Fitting a minibinder to dihydrofolate reductase

The surface this binder covered on dihydrofolate reductase from Crocinitomicaceae was a hydrophobic pocket rimmed by loops and positively charged side chains. The 67-residue starting design laid its second helix across the pocket and its first along the rim. Every structure and binding outcome here was computed, and none was measured.

Target sequence: MRVSIIVAVAKNGVIGRKNNLVWRLRDDMKFFSDTTRGHTVITGRKNYESIPEKYRPLPNRSNIVVTRNTDFVAPGSHVVHSLAAAMEYAADIGTAEAFIIGGGEIYRQALERLNVERVLLTHVNAEPEGDTFFELDSVATGWHRTSLGEFRADDRNEHGFEIVEYSRVDS

Starting binder: MTEDELFDFIEEEAMEVMKEEKEKRKKKKEEKGEDDDDDDEVDMFFFKFAFLYLLEKAMDILDRAEN

Here is the predicted structure of the unmutated complex.
Amino acid sequence: MRVSIIVAVAKNGVIGRKNNLVWRLRDDMKFFSDTTRGHTVITGRKNYESIPEKYRPLPNRSNIVVTRNTDFVAPGSHVVHSLAAAMEYAADIGTAEAFIIGGGEIYRQALERLNVERVLLTHVNAEPEGDTFFELDSVATGWHRTSLGEFRADDRNEHGFEIVEYSRVDS
Amino acid sequence: MTEDELFDFIEEEAMEVMKEEKEKRKKKKEEKGEDDDDDDEVDMFFFKFAFLYLLEKAMDILDRAEN
Repeated sequence: MRVSIIVAVAKNGVIGRKNNLVWRLRDDMKFFSDTTRGHTVITGRKNYESIPEKYRPLPNRSNIVVTRNTDFVAPGSHVVHSLAAAMEYAADIGTAEAFIIGGGEIYRQALERLNVERVLLTHVNAEPEGDTFFELDSVATGWHRTSLGEFRADDRNEHGFEIVEYSRVDS
Repeated sequence: MTEDELFDFIEEEAMEVMKEEKEKRKKKKEEKGEDDDDDDEVDMFFFKFAFLYLLEKAMDILDRAEN
């Protein structure tokens, strides 16, 4: 099972403000959809609760919600109480690739506790105010960098951005 | 219908969903007596996931119609 992070990050490391995105990027949303379709996505509870209720779970992929709340119910998703339990369940259902989709605490735990094999990182050309961050230094060294595309700011994308695949440089 | 026309339609629907959800959450906070002005900050994340959901449903419908 391959474990990947997928995240959009501003130049200043911001990924959100009060568990919300700070930009609209159509081509990045399409990339997210195409990349995760048919696989497993793993999200924290706060990130899950940010999705409109009638639009949960995300279709055509397995949805896992990580929360310490033992009474939490997520219809159509699988609830677990640790990131380790999420990995166990993803493997049990035959997952080829599991994507960590946020929020910030889940990204941090994934980088600390899992063998993340790739980070699909959208570098957004913006410096918004925010309270949720991705540690850009975590991909500064020790990764092969492959550009998957560059996009200009336009009426579909509020900012310019580059989608980059970071894969492990193991000998 | 072109892919861009489909995405434009889905974006319009997602914007409506986002507005409705923002109003719903604002009302829920008022009922609890919470004084919170983070309404503006919820918009784009809801938009992203509403867009993704509607896109997947639209593609499922088109796929069934072709078969």

Each step modified the current lead, initially the starting design. Substituted residues always belong to the binder, and the partners they touch belong to the target.

The first step changed Lys24 to Asn, Glu41 to Tyr and Phe45 to Lys. Lys24 had paired with Glu53, Glu41 with Arg17 and Lys18, and Phe45 had rested against Asn20, Leu21, Asn47 and Ser50. The variant ranked about level and was set aside. Asn24 had no steady partner, but Tyr41 hydrogen-bonded to Arg17 and Lys45 to Asn19 and Asn47, perhaps offsetting the lost salt bridges.

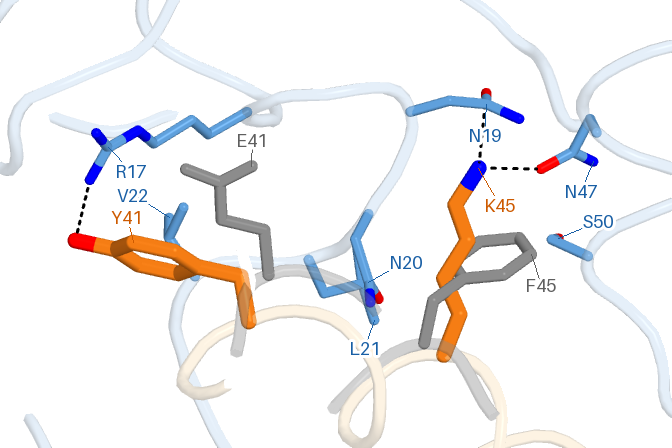
Phe45 to Lys and Glu41 to Tyr near target Arg17, Asn19 and Asn47, with old side chains gray, new ones orange and target residues blue. In every panel, a dashed line is a polar contact in that particular model; the text follows the consensus of the predictions, so the two can differ.

Next came Glu56 to Met, replacing salt bridges to Arg37 and Arg61 and hydrogen bonds to Ser33 and Asn60. Predicted affinity was essentially unchanged, and the lead stayed. Methionine lay against Phe32, Leu58 and Pro59, apparently trading polar contacts for comparable hydrophobic ones.

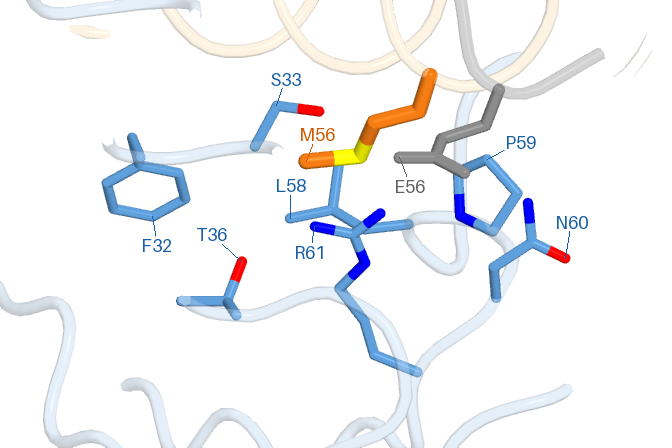
Glu56 to Met beside target Phe32, Leu58, Pro59 and Arg61.

Step three combined Asp8 to Asn, Glu20 to Asp and Leu52 to Lys. The acids had paired with Arg26 and Lys54, respectively, while the leucine touched Met29, Phe32 and Ser33. This design scored below the lead and was dropped. It could not be placed reliably on the target. A charge pushed against hydrophobic residues is one plausible cause.

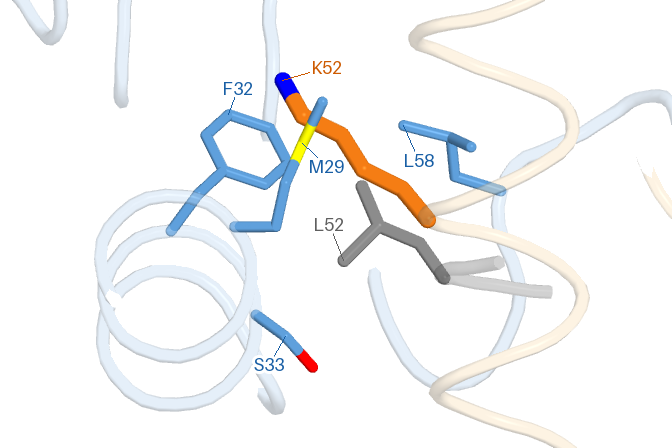
Leu52 to Lys with target Met29, Phe32 and Ser33.

Glu3 to Pro, Asp8 to His and Phe47 to Gln followed, altering the partners of Lys30, Arg26, and Arg24 and Met29, respectively. The trio ranked worse and was discarded. Again no trustworthy binding arrangement emerged, possibly because salt bridges and aromatic packing were removed together.

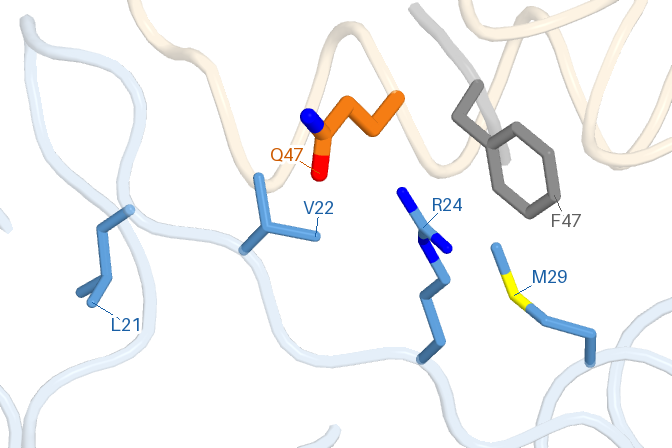
Phe47 to Gln near target Leu21, Arg24 and Met29.

Tyr53 to Phe removed the hydroxyl from a ring lying against Tyr55 and Pro59. The ranking hardly moved, so tyrosine stayed. Phenylalanine kept the same neighbors, suggesting that the hydroxyl added little.

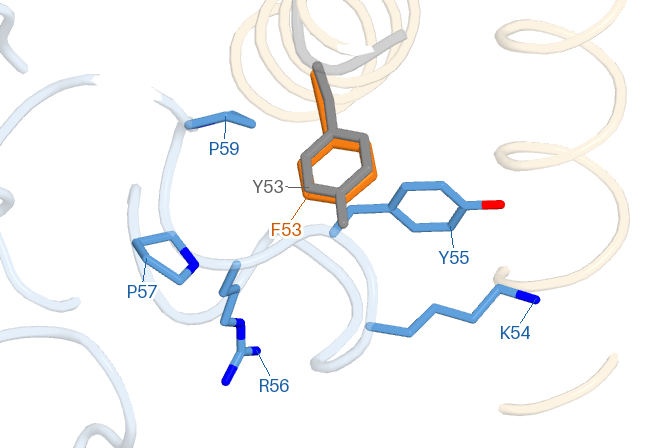
Tyr53 to Phe beside target Tyr55 and Pro59.

In step six, Leu52 to Ala shortened the side chain facing Met29, Phe32 and Ser33. Predicted affinity was far higher, and this became the current lead. Alanine touched Phe32 and Leu58, while the binder's Met15 and Met18 gained contact with target Leu21. The smaller residue probably let the binder settle differently into the pocket, and several contacts described below reflect that shift.

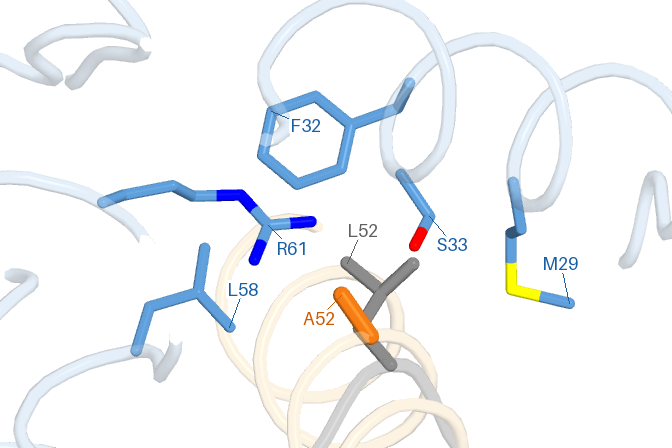
Leu52 to Ala among target Met29, Phe32, Ser33 and Leu58.

Then came Glu3 to Ile, Lys22 to Asn and Glu56 to Gln. Glu3 had only grazed Lys30, Lys22 had hydrogen-bonded to the Asn19 backbone, and Glu56 had paired with Arg37 and Arg61. The design ranked lower and was not kept. Neither Ile3 nor Asn22 held a partner, and Gln56 offered the arginines only neutral hydrogen bonds. Since uncharged methionine had been tolerated there earlier, lost charge may not be the whole explanation.

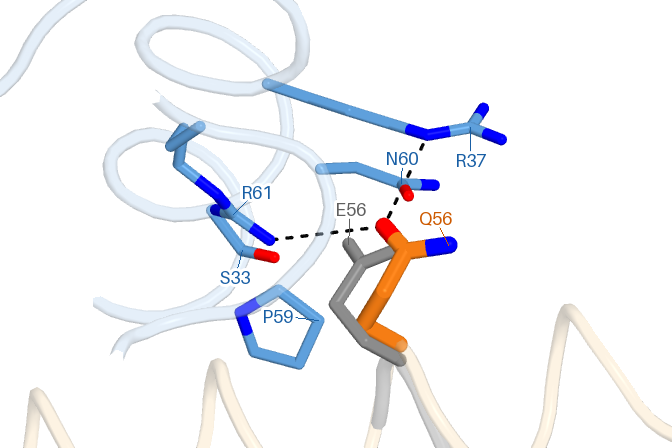
Glu56 to Gln facing target Arg37, Asn60 and Arg61.

Step eight made Asp4 to Glu, Phe45 to Leu and Phe46 to Ser. Asp4 had paired with Arg156. Phe45 now sat among Thr43, Asn47, Ile51 and Ile101, and Phe46 against Ser50, Ile51 and Pro52. The variant came out far behind in the prediction and was abandoned. Glu4 added a salt bridge to Arg26, but neither Leu45 nor Ser46 reached Ile51. Serine's hydrogen bonds to Ser50 were probably poor compensation for the lost ring packing.

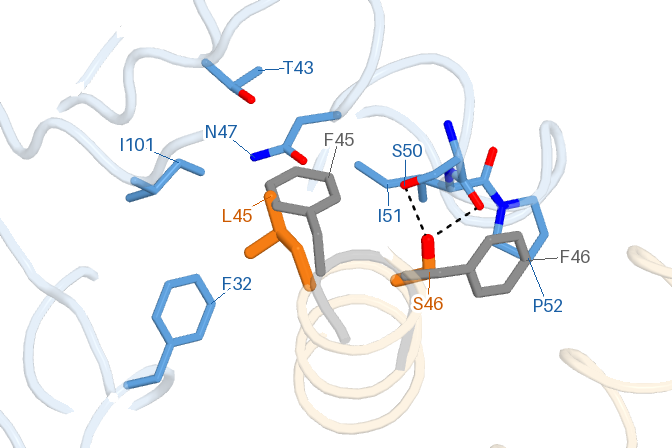
Phe45 to Leu and Phe46 to Ser near target Ser50, Ile51 and Ile101.

Asp39 to Val and Glu41 to Leu changed loop residues that by now lacked steady partners, while Phe47 to Leu changed one touching Leu21, Arg24 and Met29. Together they scored above the current lead and replaced it. Val39 stayed free and Leu47 kept Leu21 and Met29. Leu41 touched Ser50 and made backbone hydrogen bonds with Asn19. Better anchoring of the loop may have helped, though no substitution was tested alone.

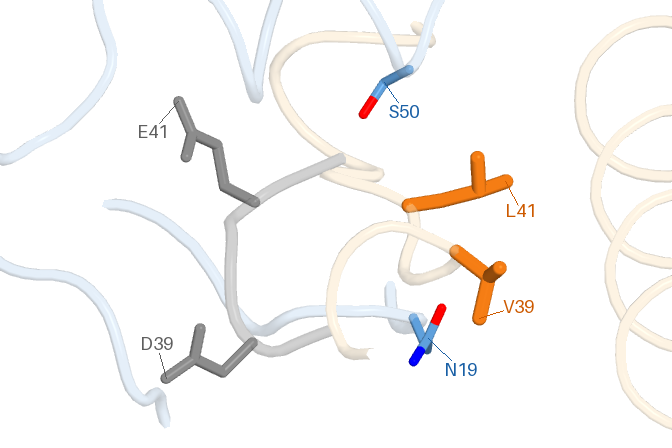
Glu41 to Leu and Asp39 to Val near target Asn19 and Ser50, with the old binder overlaid on the new pose.

Step ten tried Leu41 to Asp, Asp43 to Thr and Phe45 to Thr. Leu41 and Phe45 had the contacts just described, and Asp43 hydrogen-bonded to the backbone of Asn19 and Asn20. The result ranked far worse, leaving the lead in place. Asp41 touched only Lys18, Thr43 had no steady partner, and Thr45 hydrogen-bonded to Asn47 but lost Thr43 and Ile101 on the target. Loop anchoring and pocket filling probably both suffered.

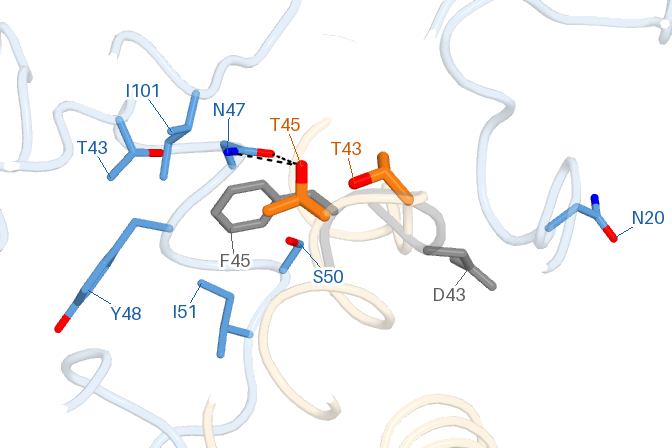
Phe45 to Thr and Asp43 to Thr near target Asn20, Asn47, Ile51 and Ile101.

Glu11 to Gln, Phe49 to Leu and Phe51 to Leu came next. Glu11 had paired with Arg24 and Arg26, Phe49 had nestled among Ile51, Arg56, Pro57 and Leu58, and Phe51 had touched Arg26 and Met29. Predicted affinity was much lower, and the set was rejected. The modelled complex was too uncertain to interpret, though losing charge and aromatic bulk together could explain the drop.

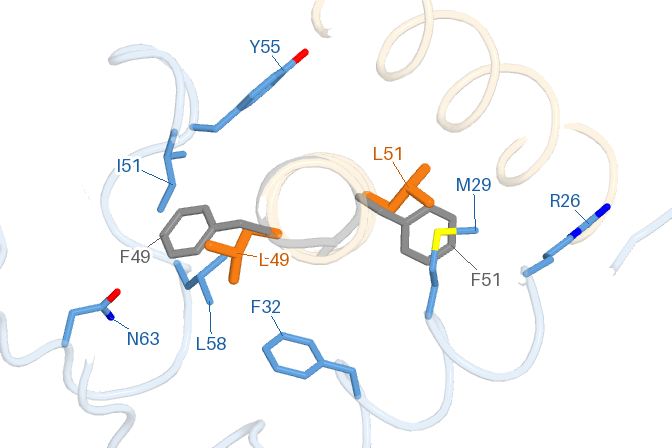
Phe49 to Leu and Phe51 to Leu with target Arg26, Met29, Ile51 and Leu58.

Step twelve brought Asp43 to Asn, Met44 to Gln and Lys48 to Arg. Asp43 had held the Asn19 and Asn20 backbone, Met44 had touched Leu21, Val22 and Trp23, and Lys48 had leaned on Phe32. The design scored about even and was not adopted. Asn43 preserved the hydrogen bonds, suggesting that charge was dispensable there. Gln44 bonded to the Val22 and Trp23 backbone and Arg48 paired with Asp28, without net benefit.

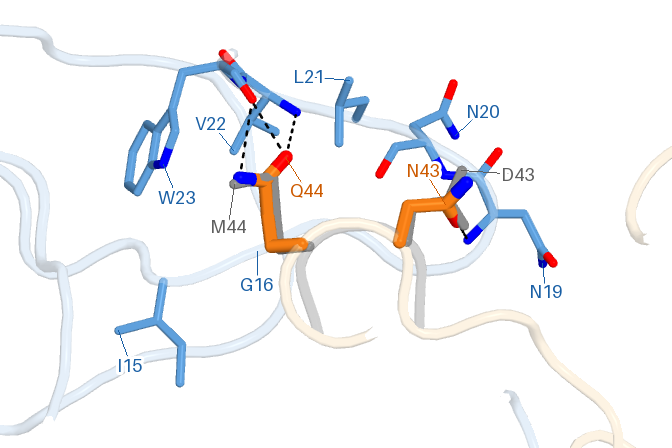
Met44 to Gln and Asp43 to Asn along target Asn19 through Trp23.

Phe7 to Tyr, Asp40 to Pro and Glu56 to Asp were then combined. Phe7 had rested on Arg26 and Lys30, Asp40 had engaged Lys18 and Asn19, and Glu56 had paired with Arg37 and Arg61. The prediction showed no real difference, and the lead stood. Pro40 gave up the polar contacts, but Tyr7 kept its packing and Asp56 its salt bridges, which apparently sufficed.

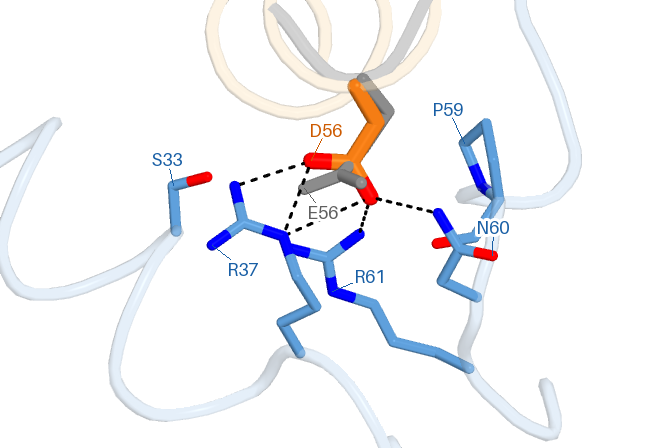
Glu56 to Asp with target Arg37, Asn60 and Arg61.

Step fourteen paired Glu56 to Asp, at the same arginines, with Glu21 to Phe and Leu47 to Phe. Glu21 had touched Pro52, and Leu47 had touched Leu21 and Met29. This version ranked far lower and went no further. Phe21 added Ser50, Phe47 regained Arg24, and Asp56 kept its salt bridges, so the local contacts did not explain the fall. Because Asp56 had just been tolerated, suspicion falls on the added rings.

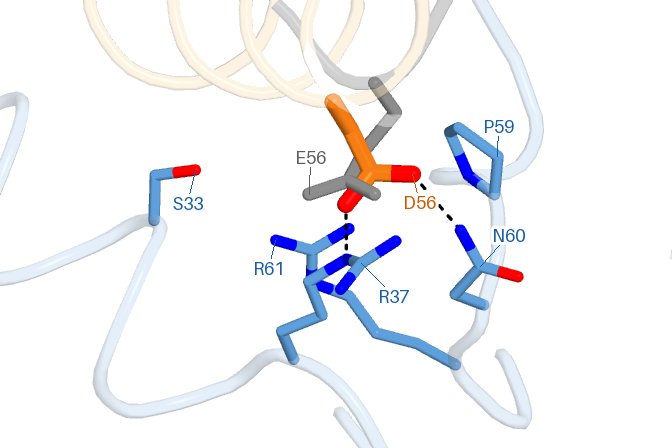
Glu56 to Asp near target Arg37, Pro59 and Arg61.

Val42 to Pro, Met44 to Gln and Phe49 to Trp followed. Val42 had touched Asn47 and Ser50, Met44 the stretch from Leu21 to Trp23, and Phe49 the pocket around Ile51 and Leu58. The combination came out ahead in the prediction and became the current lead. Pro42 kept its neighbors, and Gln44 again bonded to the Val22 and Trp23 backbone. Trp49 additionally reached Tyr48 and Ile101 and hydrogen-bonded to the Tyr55 backbone. Fuller occupation of the pocket is an attractive explanation, but tryptophan was never tested alone.

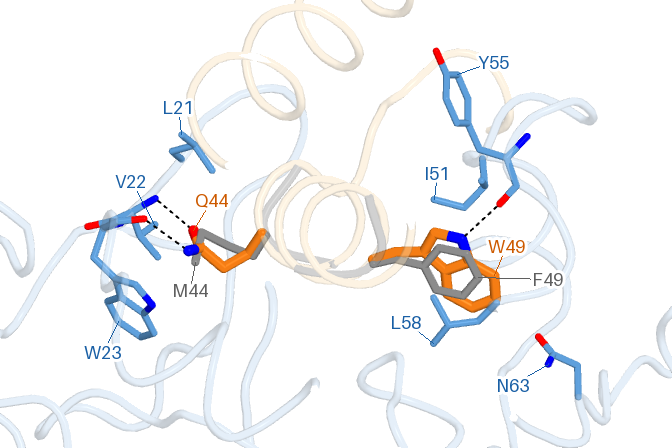
Phe49 to Trp and Met44 to Gln with target Val22, Trp23, Ile51, Tyr55 and Leu58.

Lys48 to Arg was then tried by itself, at the position touching Phe32. It ranked alongside the current lead, so lysine remained. Arginine kept Phe32 and added a hydrogen bond to the Ile101 backbone, perhaps repaying only the cost of burying its charged group.

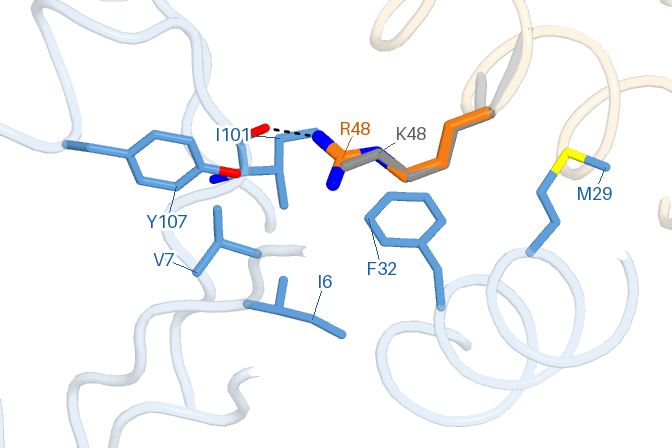
Lys48 to Arg near target Phe32 and Ile101.

The best design overall came from step fifteen and ranked far above the start, with a confidently predicted interface. It carried Asp39 to Val, Glu41 to Leu, Val42 to Pro, Met44 to Gln, Phe47 to Leu, Phe49 to Trp and Leu52 to Ala.

Final binder: MTEDELFDFIEEEAMEVMKEEKEKRKKKKEEKGEDDDDVDLPDQFFLKWAFAYLLEKAMDILDRAEN

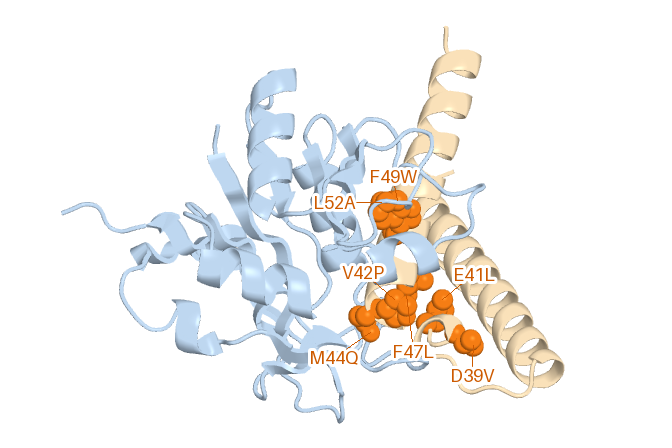
The final complex, with the target pale blue, the binder pale orange and side chains that differ from the start as orange spheres.

For this target, the predictions favored large aromatics at binder positions 45, 46 and 49, around target Ile51, and a small residue at 52, facing target Phe32. The alanine there was the only gain traced to a single substitution. The best design also placed leucine at 47 and used backbone at 41 and polar side chains at 43 and 44 to hydrogen-bond along the target's Asn19 to Trp23 loop. Acids at binder positions 8, 11 and 56 met the arginine-rich rim, although 56 also accepted methionine.

Mostly on the evidence of combined substitutions, the predictions argued against shrinking the pocket aromatics once the binder had settled, putting a long side chain at 52, losing the hydrogen bonds at 43, neutralizing 8 or 11, and adding rings at 21 and 47 together.